Antibody substitutions against a SnoaL-like domain-containing protein

The target is a SnoaL-like domain-containing protein from Actinomycetes.

Target sequence: MTQEELLAVANAYVECYNSDDLATMKTLMSEDVEVTHHNRGVHRIGRDIVFAGKEGAAAVIPDKHFRDRRRIVAFDDVVLIEHTWAATAKADMPGFAKAGESIELELCTVMTIQDGKIVKYDDYG

Starting antibody Fv, with heavy (HC) and light (LC) chains each numbered sequentially: VH: EVQLVESGGGLVRPGRSLRLSCTVSGFTLSFLAISWVRQAPGKGLEWISFISTKQFGGTKEYAASVKGRFTISRDDSKNIAYLQMNSLKTEDTAVYYCTRFINDIDSGGFSYYDDVWGQGTTVTVSS VL: DIQMTQSPSSLSASVGDRVTITCRTSQDIYDYLAWYQQKPGKAPKLLIFDAKVLQTGVPSRFSGSGSGTVFTLTISSLQPEDFAAYYCQQQFFGVTTFGQGTRLEIK

Predicted complex (target, then binder):
Amino acid sequence: MTQEELLAVANAYVECYNSDDLATMKTLMSEDVEVTHHNRGVHRIGRDIVFAGKEGAAAVIPDKHFRDRRRIVAFDDVVLIEHTWAATAKADMPGFAKAGESIELELCTVMTIQDGKIVKYDDYG
Amino acid sequence: EVQLVESGGGLVRPGRSLRLSCTVSGFTLSFLAISWVRQAPGKGLEWISFISTKQFGGTKEYAASVKGRFTISRDDSKNIAYLQMNSLKTEDTAVYYCTRFINDIDSGGFSYYDDVWGQGTTVTVSS
Amino acid sequence: DIQMTQSPSSLSASVGDRVTITCRTSQDIYDYLAWYQQKPGKAPKLLIFDAKVLQTGVPSRFSGSGSGTVFTLTISSLQPEDFAAYYCQQQFFGVTTFGQGTRLEIK
Repeated sequence: MTQEELLAVANAYVECYNSDDLATMKTLMSEDVEVTHHNRGVHRIGRDIVFAGKEGAAAVIPDKHFRDRRRIVAFDDVVLIEHTWAATAKADMPGFAKAGESIELELCTVMTIQDGKIVKYDDYG
Repeated sequence: EVQLVESGGGLVRPGRSLRLSCTVSGFTLSFLAISWVRQAPGKGLEWISFISTKQFGGTKEYAASVKGRFTISRDDSKNIAYLQMNSLKTEDTAVYYCTRFINDIDSGGFSYYDDVWGQGTTVTVSS
Repeated sequence: DIQMTQSPSSLSASVGDRVTITCRTSQDIYDYLAWYQQKPGKAPKLLIFDAKVLQTGVPSRFSGSGSGTVFTLTISSLQPEDFAAYYCQQQFFGVTTFGQGTRLEIK
């Protein structure tokens, strides 16, 4: 894939995430996608597993989004994004926020993209 | 490999104090929330406290049964979390476990669970 | 606090049986429910989180289902090493809460 094609997939994912377009977002991931949150000890394999458990997120952090992108780089089969993840909690979230408070994560997101689909999704931050 | 090892349990009289330690290896404590869960003899599991990471304010939560008597803390430079137990009662007699409390939040949403448990340390409060 | 009620409180079953344990909650917890196994004299071990997600290294004979207020843990073909206590846990609403436990005995 060209760098432009890699960027298009990564940007489409972020746009779908920010618009809460789960159906399109799933089409951007491979069936066997591997998602890792390195600092928090989270590792999930399989598209169905990655999208499991999203009901509570929609209820508690419906405004979750990426913003303040500082860098996006494509090389080989990888896209790297430095950006902020943010939300406002609608209920108490133990370890993160009280109801009404803002949550922010400074992330480096690394997507490995093959055949137009995300096959690995790594968050650092 | 992540491991948690509790220490500091023992026999104490009611009204006294005891401090438990949770030593973390195979992972950096500063990235973890830590919970304490206890199990009285022949009984089920009871969550008692957790402490979040500094990134999220180091917030502390307590079960009603221990609030005001127990204090959770962490020393990230030493990879140790602590449970200070004051004004101990006979009903505090239990095996005390520390756990890695996964509190993931990111692009996918959030999840909470205790994925790694220590072996436990026994506290006996008796006259 | 959210009340967590497991059923049955104990059961006996044979190797190879299909076993189902139920956890009921006093209010909607969406899919924020975990299942733990505890063998005698050992620390609990995470089996399932987010109601249905199998923890790495847990045998595929274990599965979870449900959302809202009713959840089940299923062992599709019981093995001798599955003799244990099983606990559900909710972790979403305020203080985390465990169910009272289910003791599984192998005949």

None of these binders was made or assayed, so every structure and binding effect is a computed prediction.

1. LC G94, in CDR-L3, only grazes target P94. What does LC G94W do? Predicted affinity is essentially unchanged, and the starting design remains the current lead. The tryptophan rests against target D92 and P94, so there appears to be room for a large ring, though filling it brings no evident gain.

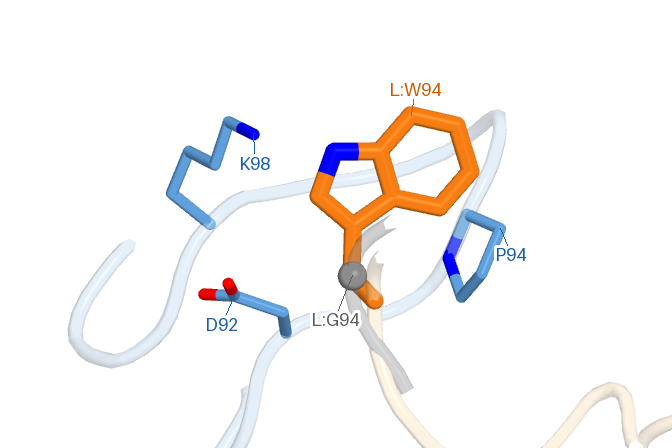
LC G94W beside target D92, P94 and K98, with the old side chain gray, the new one orange and target residues blue. Here and below, any dashes link polar atoms that lie close in one sampled model; the discussion ignores those that don't recur across predictions.

2. HC F31 touches target N39, HC S52 target G95, and HC N103 target F96. HC D106 hydrogen-bonds to target Y17, H37 and W85 but sits near the like-charged D123. How do HC F31L, S52P, N103D and D106T fare together? They are predicted to be tolerated, without displacing the current lead. HC D103 forms a salt bridge with target R40, and HC T106 hydrogen-bonds to D123. Contacts lost by HC S107 and F110 may offset these gains.

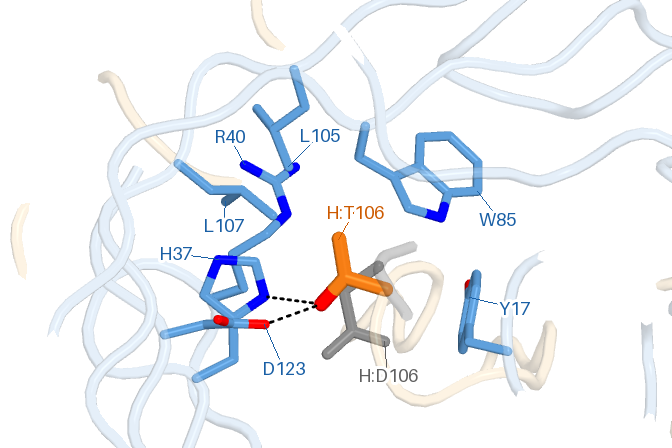
HC D106T among target Y17, H37, R40, W85 and D123.

3. In CDR-H3, HC D106 lies near target D123, while HC F110 covers target G56, A57, V60, I61 and M93. LC G94 skims target P94. What follows from HC D106S, HC F110L and LC G94W? Predicted affinity rises, making this the current lead. HC S106 bonds to target H37 without the charge conflict, HC L110 keeps most of the hydrophobic contacts, and LC W94 spreads along the target's D92–K98 loop. The tryptophan was neutral alone, so the HC substitutions probably contribute, although their shares are unknown.

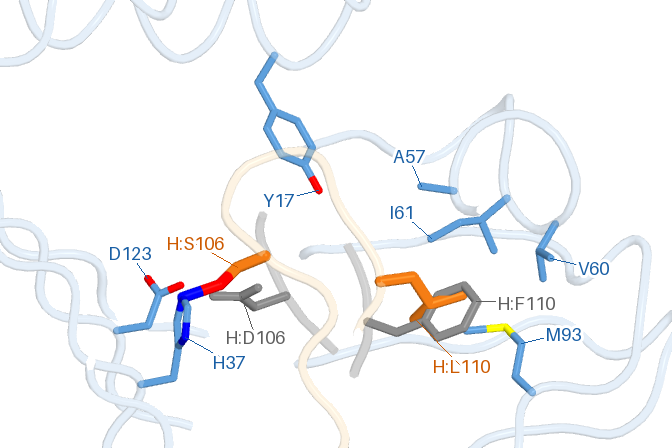
HC F110L and D106S with target H37, A57, V60, I61, M93 and D123.

4. LC F92, in CDR-L3, leans on target V60. What happens with LC F92K? The substitution is predicted to be advantageous and joins the current lead. The lysine only brushes target D92 and P94, while the HC I105 backbone gains a hydrogen bond to target H37. A positive charge near the acidic D92 may help, but these contacts do not clearly explain the gain.

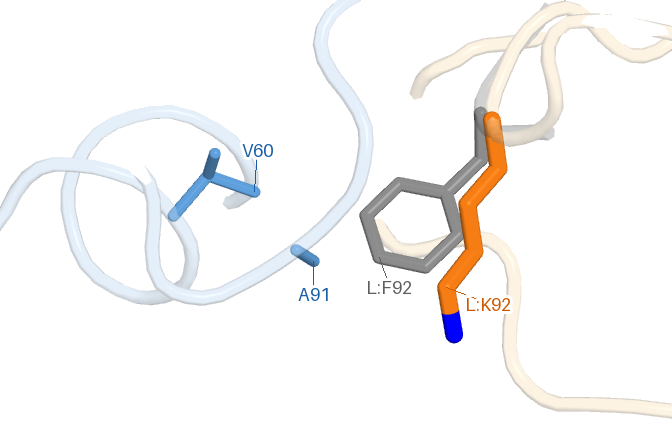
LC F92K near target V60 and A91.

5. HC N103 hydrogen-bonds to the backbone of target P94 and G95 and touches F96, while HC Y113 hardly reaches target V42 and R44. Do HC N103V and Y113G change the prediction? Predicted affinity holds level, and neither is kept. The valine stays against target F96, and the glycine has no steady contact. Bonds to target H37 and R44 disappear, perhaps balanced by new ones from HC Q55 to target R40 and E104.

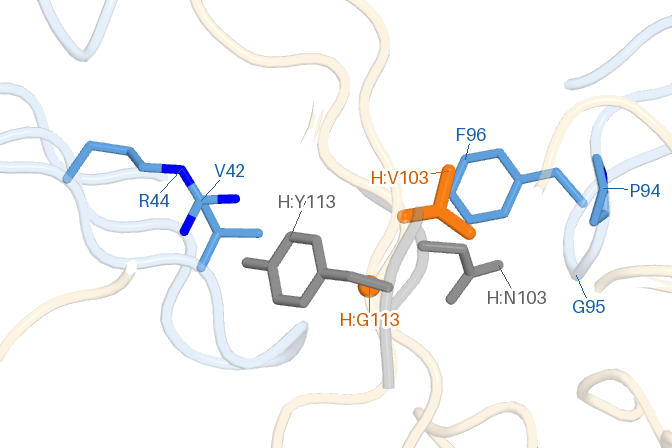
HC N103V and Y113G with target V42, R44, P94, G95 and F96.

6. HC I102, in CDR-H3, has only light contact with target R40, G41 and V42. What is the effect of HC I102Y? Predicted affinity falls, so the isoleucine stays. The tyrosine settles on target V42, but HC N103 loses contact with target G95 and HC I105 loses its bond to H37. The larger ring may push the surrounding loop out of position.

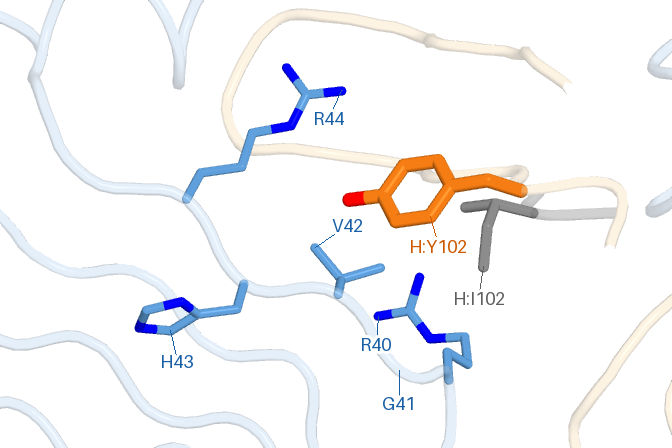
HC I102Y beside target R40, G41, V42 and R44.

7. LC D50, in CDR-L2, now only skirts target R44, A52 and G53. How does LC D50Y compare with the current lead? It is predicted to be damaging and is dropped. The tyrosine lies against target A52 and G53 and bonds to the G56 backbone, yet HC N103 loses its hold on target G95. Added bulk may shift the antibody, and removing an acid near target R44 may also cost something.

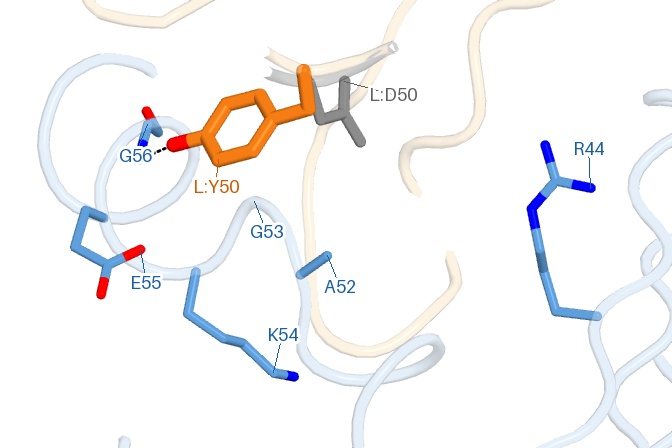
LC D50Y with target R44, A52, G53 and G56.

8. HC I105 touches target W85 and F96 and bonds through its backbone to H37. HC G109 grazes target G53, K54 and A57, and LC Y32 rests on and bonds to target G56. What comes of HC I105T, HC G109D and LC Y32E? Predicted affinity falls, and all are discarded. HC T105 keeps its aromatic neighbours but loses the bond, HC D109 meets target K54, and LC E32 largely lets go of G56. Polar groups may suit these mostly nonpolar surfaces poorly, though no single substitution can be blamed.

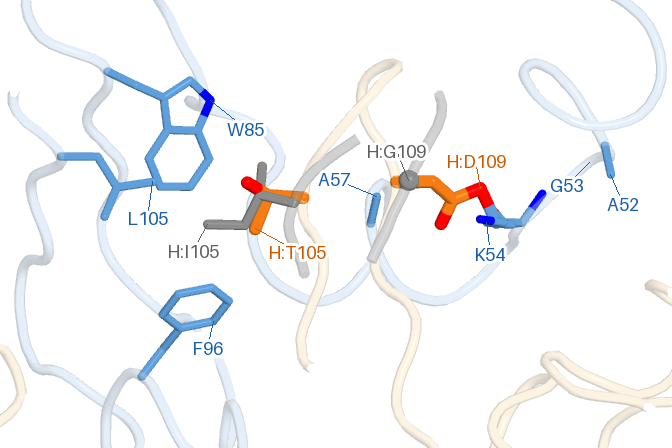
HC I105T and G109D with target G53, K54, A57, W85 and F96.

9. LC Y32, in CDR-L1, contacts target G56 and hydrogen-bonds to its backbone, while LC F93 just reaches target D92 and P94. Where do LC Y32F and F93I leave the design? Together they are predicted to be advantageous and enter the current lead. LC F32 gives up the bond but touches both G56 and V60, LC I93 stays peripheral, and HC I105 gains target L105. A nonpolar ring plausibly suits this helix face, although neither substitution is tried alone.

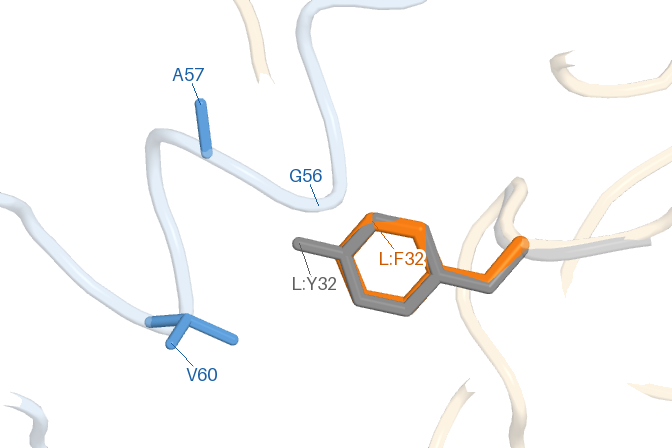
LC Y32F against target G56, A57 and V60.

10. HC S52, in CDR-H2, touches target G95, and HC D104 sits against target V42 and H37, hydrogen-bonding to the histidine. What do HC S52Y and D104F bring? The pair is predicted to be damaging, leaving the current lead in place. HC Y52 covers target P94 to F96, and HC F104 still touches H37 and V42 but cannot form the side-chain bond. LC W94 loses target G95, suggesting crowding, and the aspartate near target R44 may be missed.

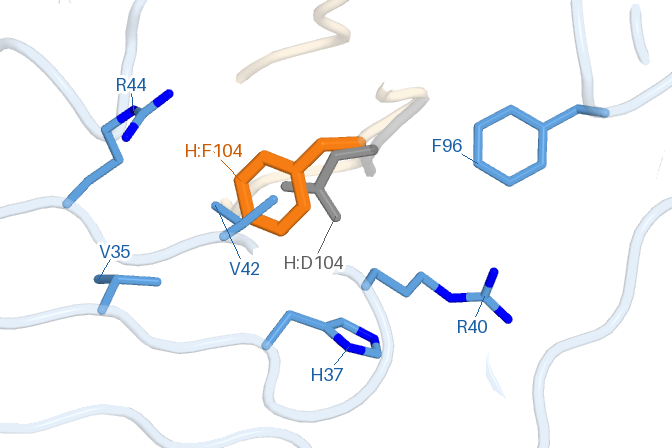
HC D104F among target V35, H37, R40, V42 and R44.

11. HC F56 contacts target F96 and L105, HC F101 touches target P94, HC I102 skims target R40 to V42, and HC I105 meets target W85, F96 and L105. How do HC F56M, F101I, I102Q and I105A perform? Predicted affinity falls sharply, and none is retained. HC M56 keeps only target F96, HC A105 keeps only W85, and HC I101 has no steady partner. HC Q102 bonds to the target R40 backbone, which probably cannot repay so much lost hydrophobic contact.

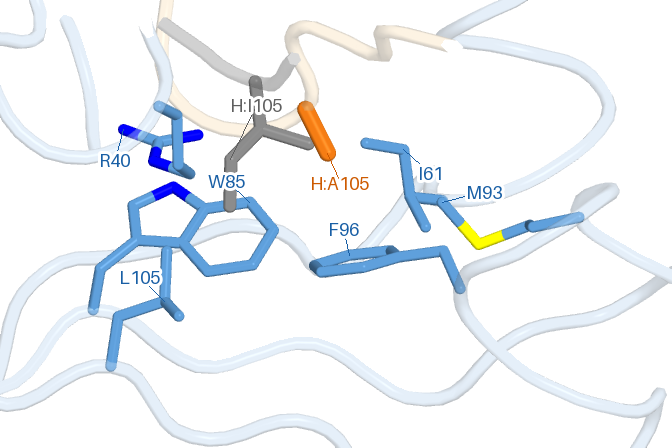
HC I105A among target I61, W85, M93, F96 and L105.

12. HC G108 lies loosely by target Y17, K54, A57 and K64, and HC Y112 rests on target M93 and P94. What is the result of HC G108S with Y112H? These substitutions are predicted to be damaging and are set aside. HC S108 bonds to target V50 and K54, but HC H112 retains only faint contact with M93 and P94. Weaker ring contact or the loss of a flexible glycine could be responsible.

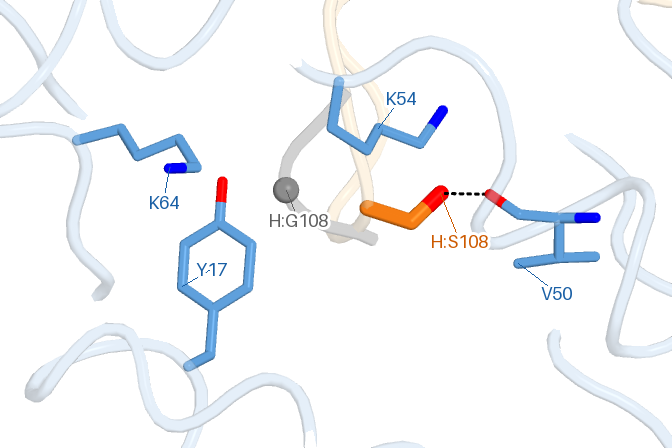
HC G108S with target Y17, V50, K54 and K64.

13. HC S107 hydrogen-bonds to target Y13 and, through its backbone, to K54. LC Y30 lies on target E55, G56 and A59. How does the design respond to HC S107G and LC Y30M? Predicted affinity stays about the same, as does the current lead. The glycine loses both bonds and the methionine keeps only A59. A new salt bridge from HC D104 to target R44 and a backbone bond from HC L110 to target G53 may compensate.

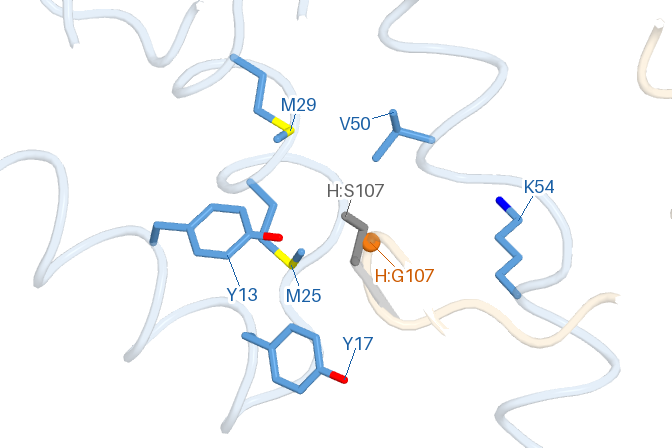
HC S107G among target Y13, Y17, M25, V50 and K54.

14. HC S107 still bonds to target Y13 and K54 in the current lead. What does HC S107G do alone? It is predicted to be tolerated but is not adopted in this round. The glycine sits loosely among target Y13, Y17, M25, V50 and F51, while HC L110 and LC D50 gain bonds to the target G53 backbone. The serine hydroxyl thus seems dispensable.

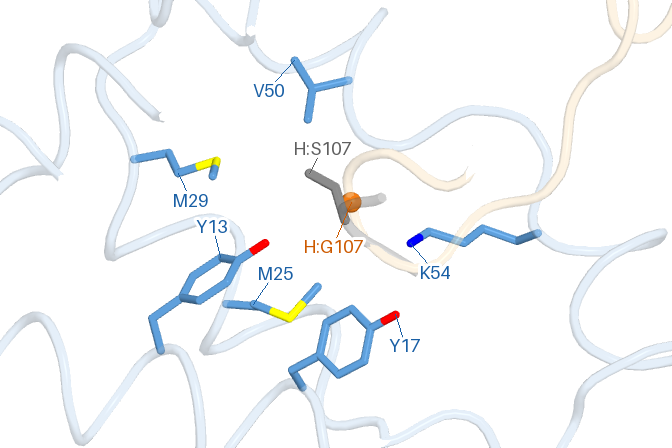
HC S107G with target Y13, Y17, M25, M29, V50 and K54.

15. HC S111, in CDR-H3, hydrogen-bonds to target R44. What about HC S111T? Predicted affinity is much as before, and the serine stays. The threonine only brushes target R44 and A52, while HC S106 and L110 gain bonds to the backbone of target V50 and G53. The loop appears to trade one set of contacts for an equivalent one.

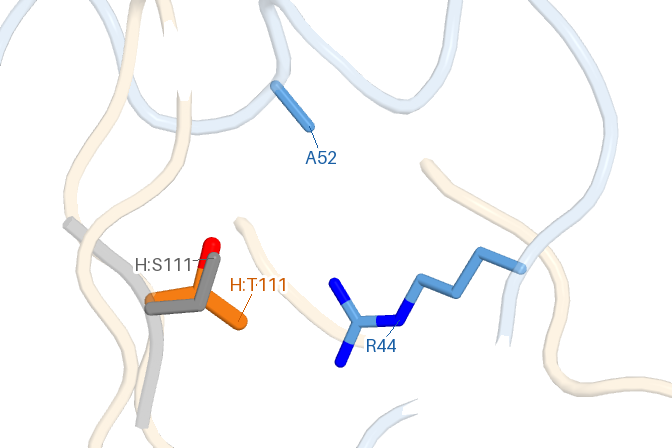
HC S111T beside target R44 and A52.

16. HC Q55 grazes target E104 and L105, HC N103 bonds to target G95 and touches F96, and HC S107 bonds to target Y13 and K54. LC D31 bonds to the backbone of target E55 and G56, close to the E55 negative charge. How do HC Q55R, N103V and S107G fare with LC D31T? Predicted affinity rises, and all pass into the current lead. HC R55 lies loosely near target E104 and E106, and LC T31 touches E55 without repulsion. HC V103 rests on G95 and F96, HC G107 keeps the K54 bond, and HC D104 forms a salt bridge with target R44. Since the valine and glycine appeared in neutral rounds, better charge matching is a plausible but unisolated cause.

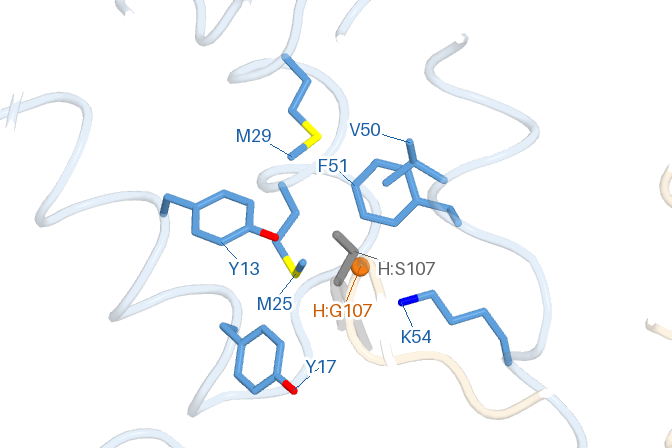
HC S107G surrounded by target Y13, Y17, M25, V50, F51 and K54.

17. HC V103 touches target G95 and F96, and HC Y112 touches target M93 and P94. What do HC V103P and Y112W do? They are predicted to be severely damaging and are rejected. The proline keeps only F96, while the tryptophan retains both partners and bonds to the P94 backbone. These contacts hardly explain so large a drop, though proline rigidity or tryptophan bulk may strain CDR-H3.

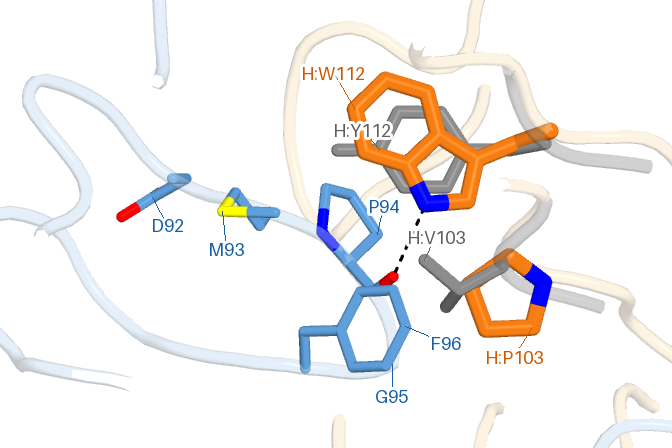
HC Y112W and V103P along target D92, M93, P94, G95 and F96.

The best design is the one from round 16, with predicted affinity far above the start and a confidently modelled interface. It carries HC Q55R, N103V, D106S, S107G and F110L, and LC D31T, Y32F, F92K, F93I and G94W.

Final sequence: VH: EVQLVESGGGLVRPGRSLRLSCTVSGFTLSFLAISWVRQAPGKGLEWISFISTKRFGGTKEYAASVKGRFTISRDDSKNIAYLQMNSLKTEDTAVYYCTRFIVDISGGGLSYYDDVWGQGTTVTVSS VL: DIQMTQSPSSLSASVGDRVTITCRTSQDIYTFLAWYQQKPGKAPKLLIFDAKVLQTGVPSRFSGSGSGTVFTLTISSLQPEDFAAYYCQQQKIWVTTFGQGTRLEIK

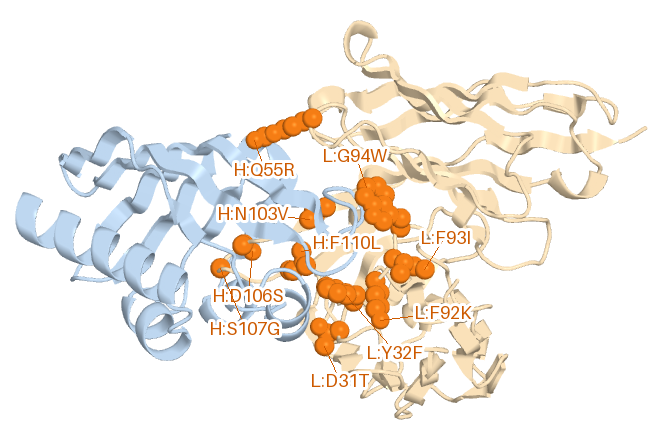
The final complex, with the target pale blue, the binder pale orange and side chains that differ from the start as orange spheres.

For this target, the predictions favor hydrophobic cover of the D92–K98 loop and nearby W85 and L105, supplied by HC F56, F101, V103, I105 and Y112 and LC W94. They also favor nonpolar side chains, HC L110 and LC F32, on the target helix around G56 to I61. Small residues at HC 106 to 108 suit the tip of CDR-H3, and HC D104 provides an acidic partner for target R44. Near the target's acidic residues, the favored choices are neutral at HC 106 and LC 31 and positive at HC 55 and LC 92, though only the last is tried alone.

The predictions argue against tyrosine at HC 102 or LC 50, each unfavorable on its own despite new contacts. With less certainty, because the substitutions come in groups, they also disfavor shrinking HC I105, replacing HC Y112, putting proline at HC 103, adding aromatic rings at HC 52 and 104, and placing acids at HC 109 and LC 32.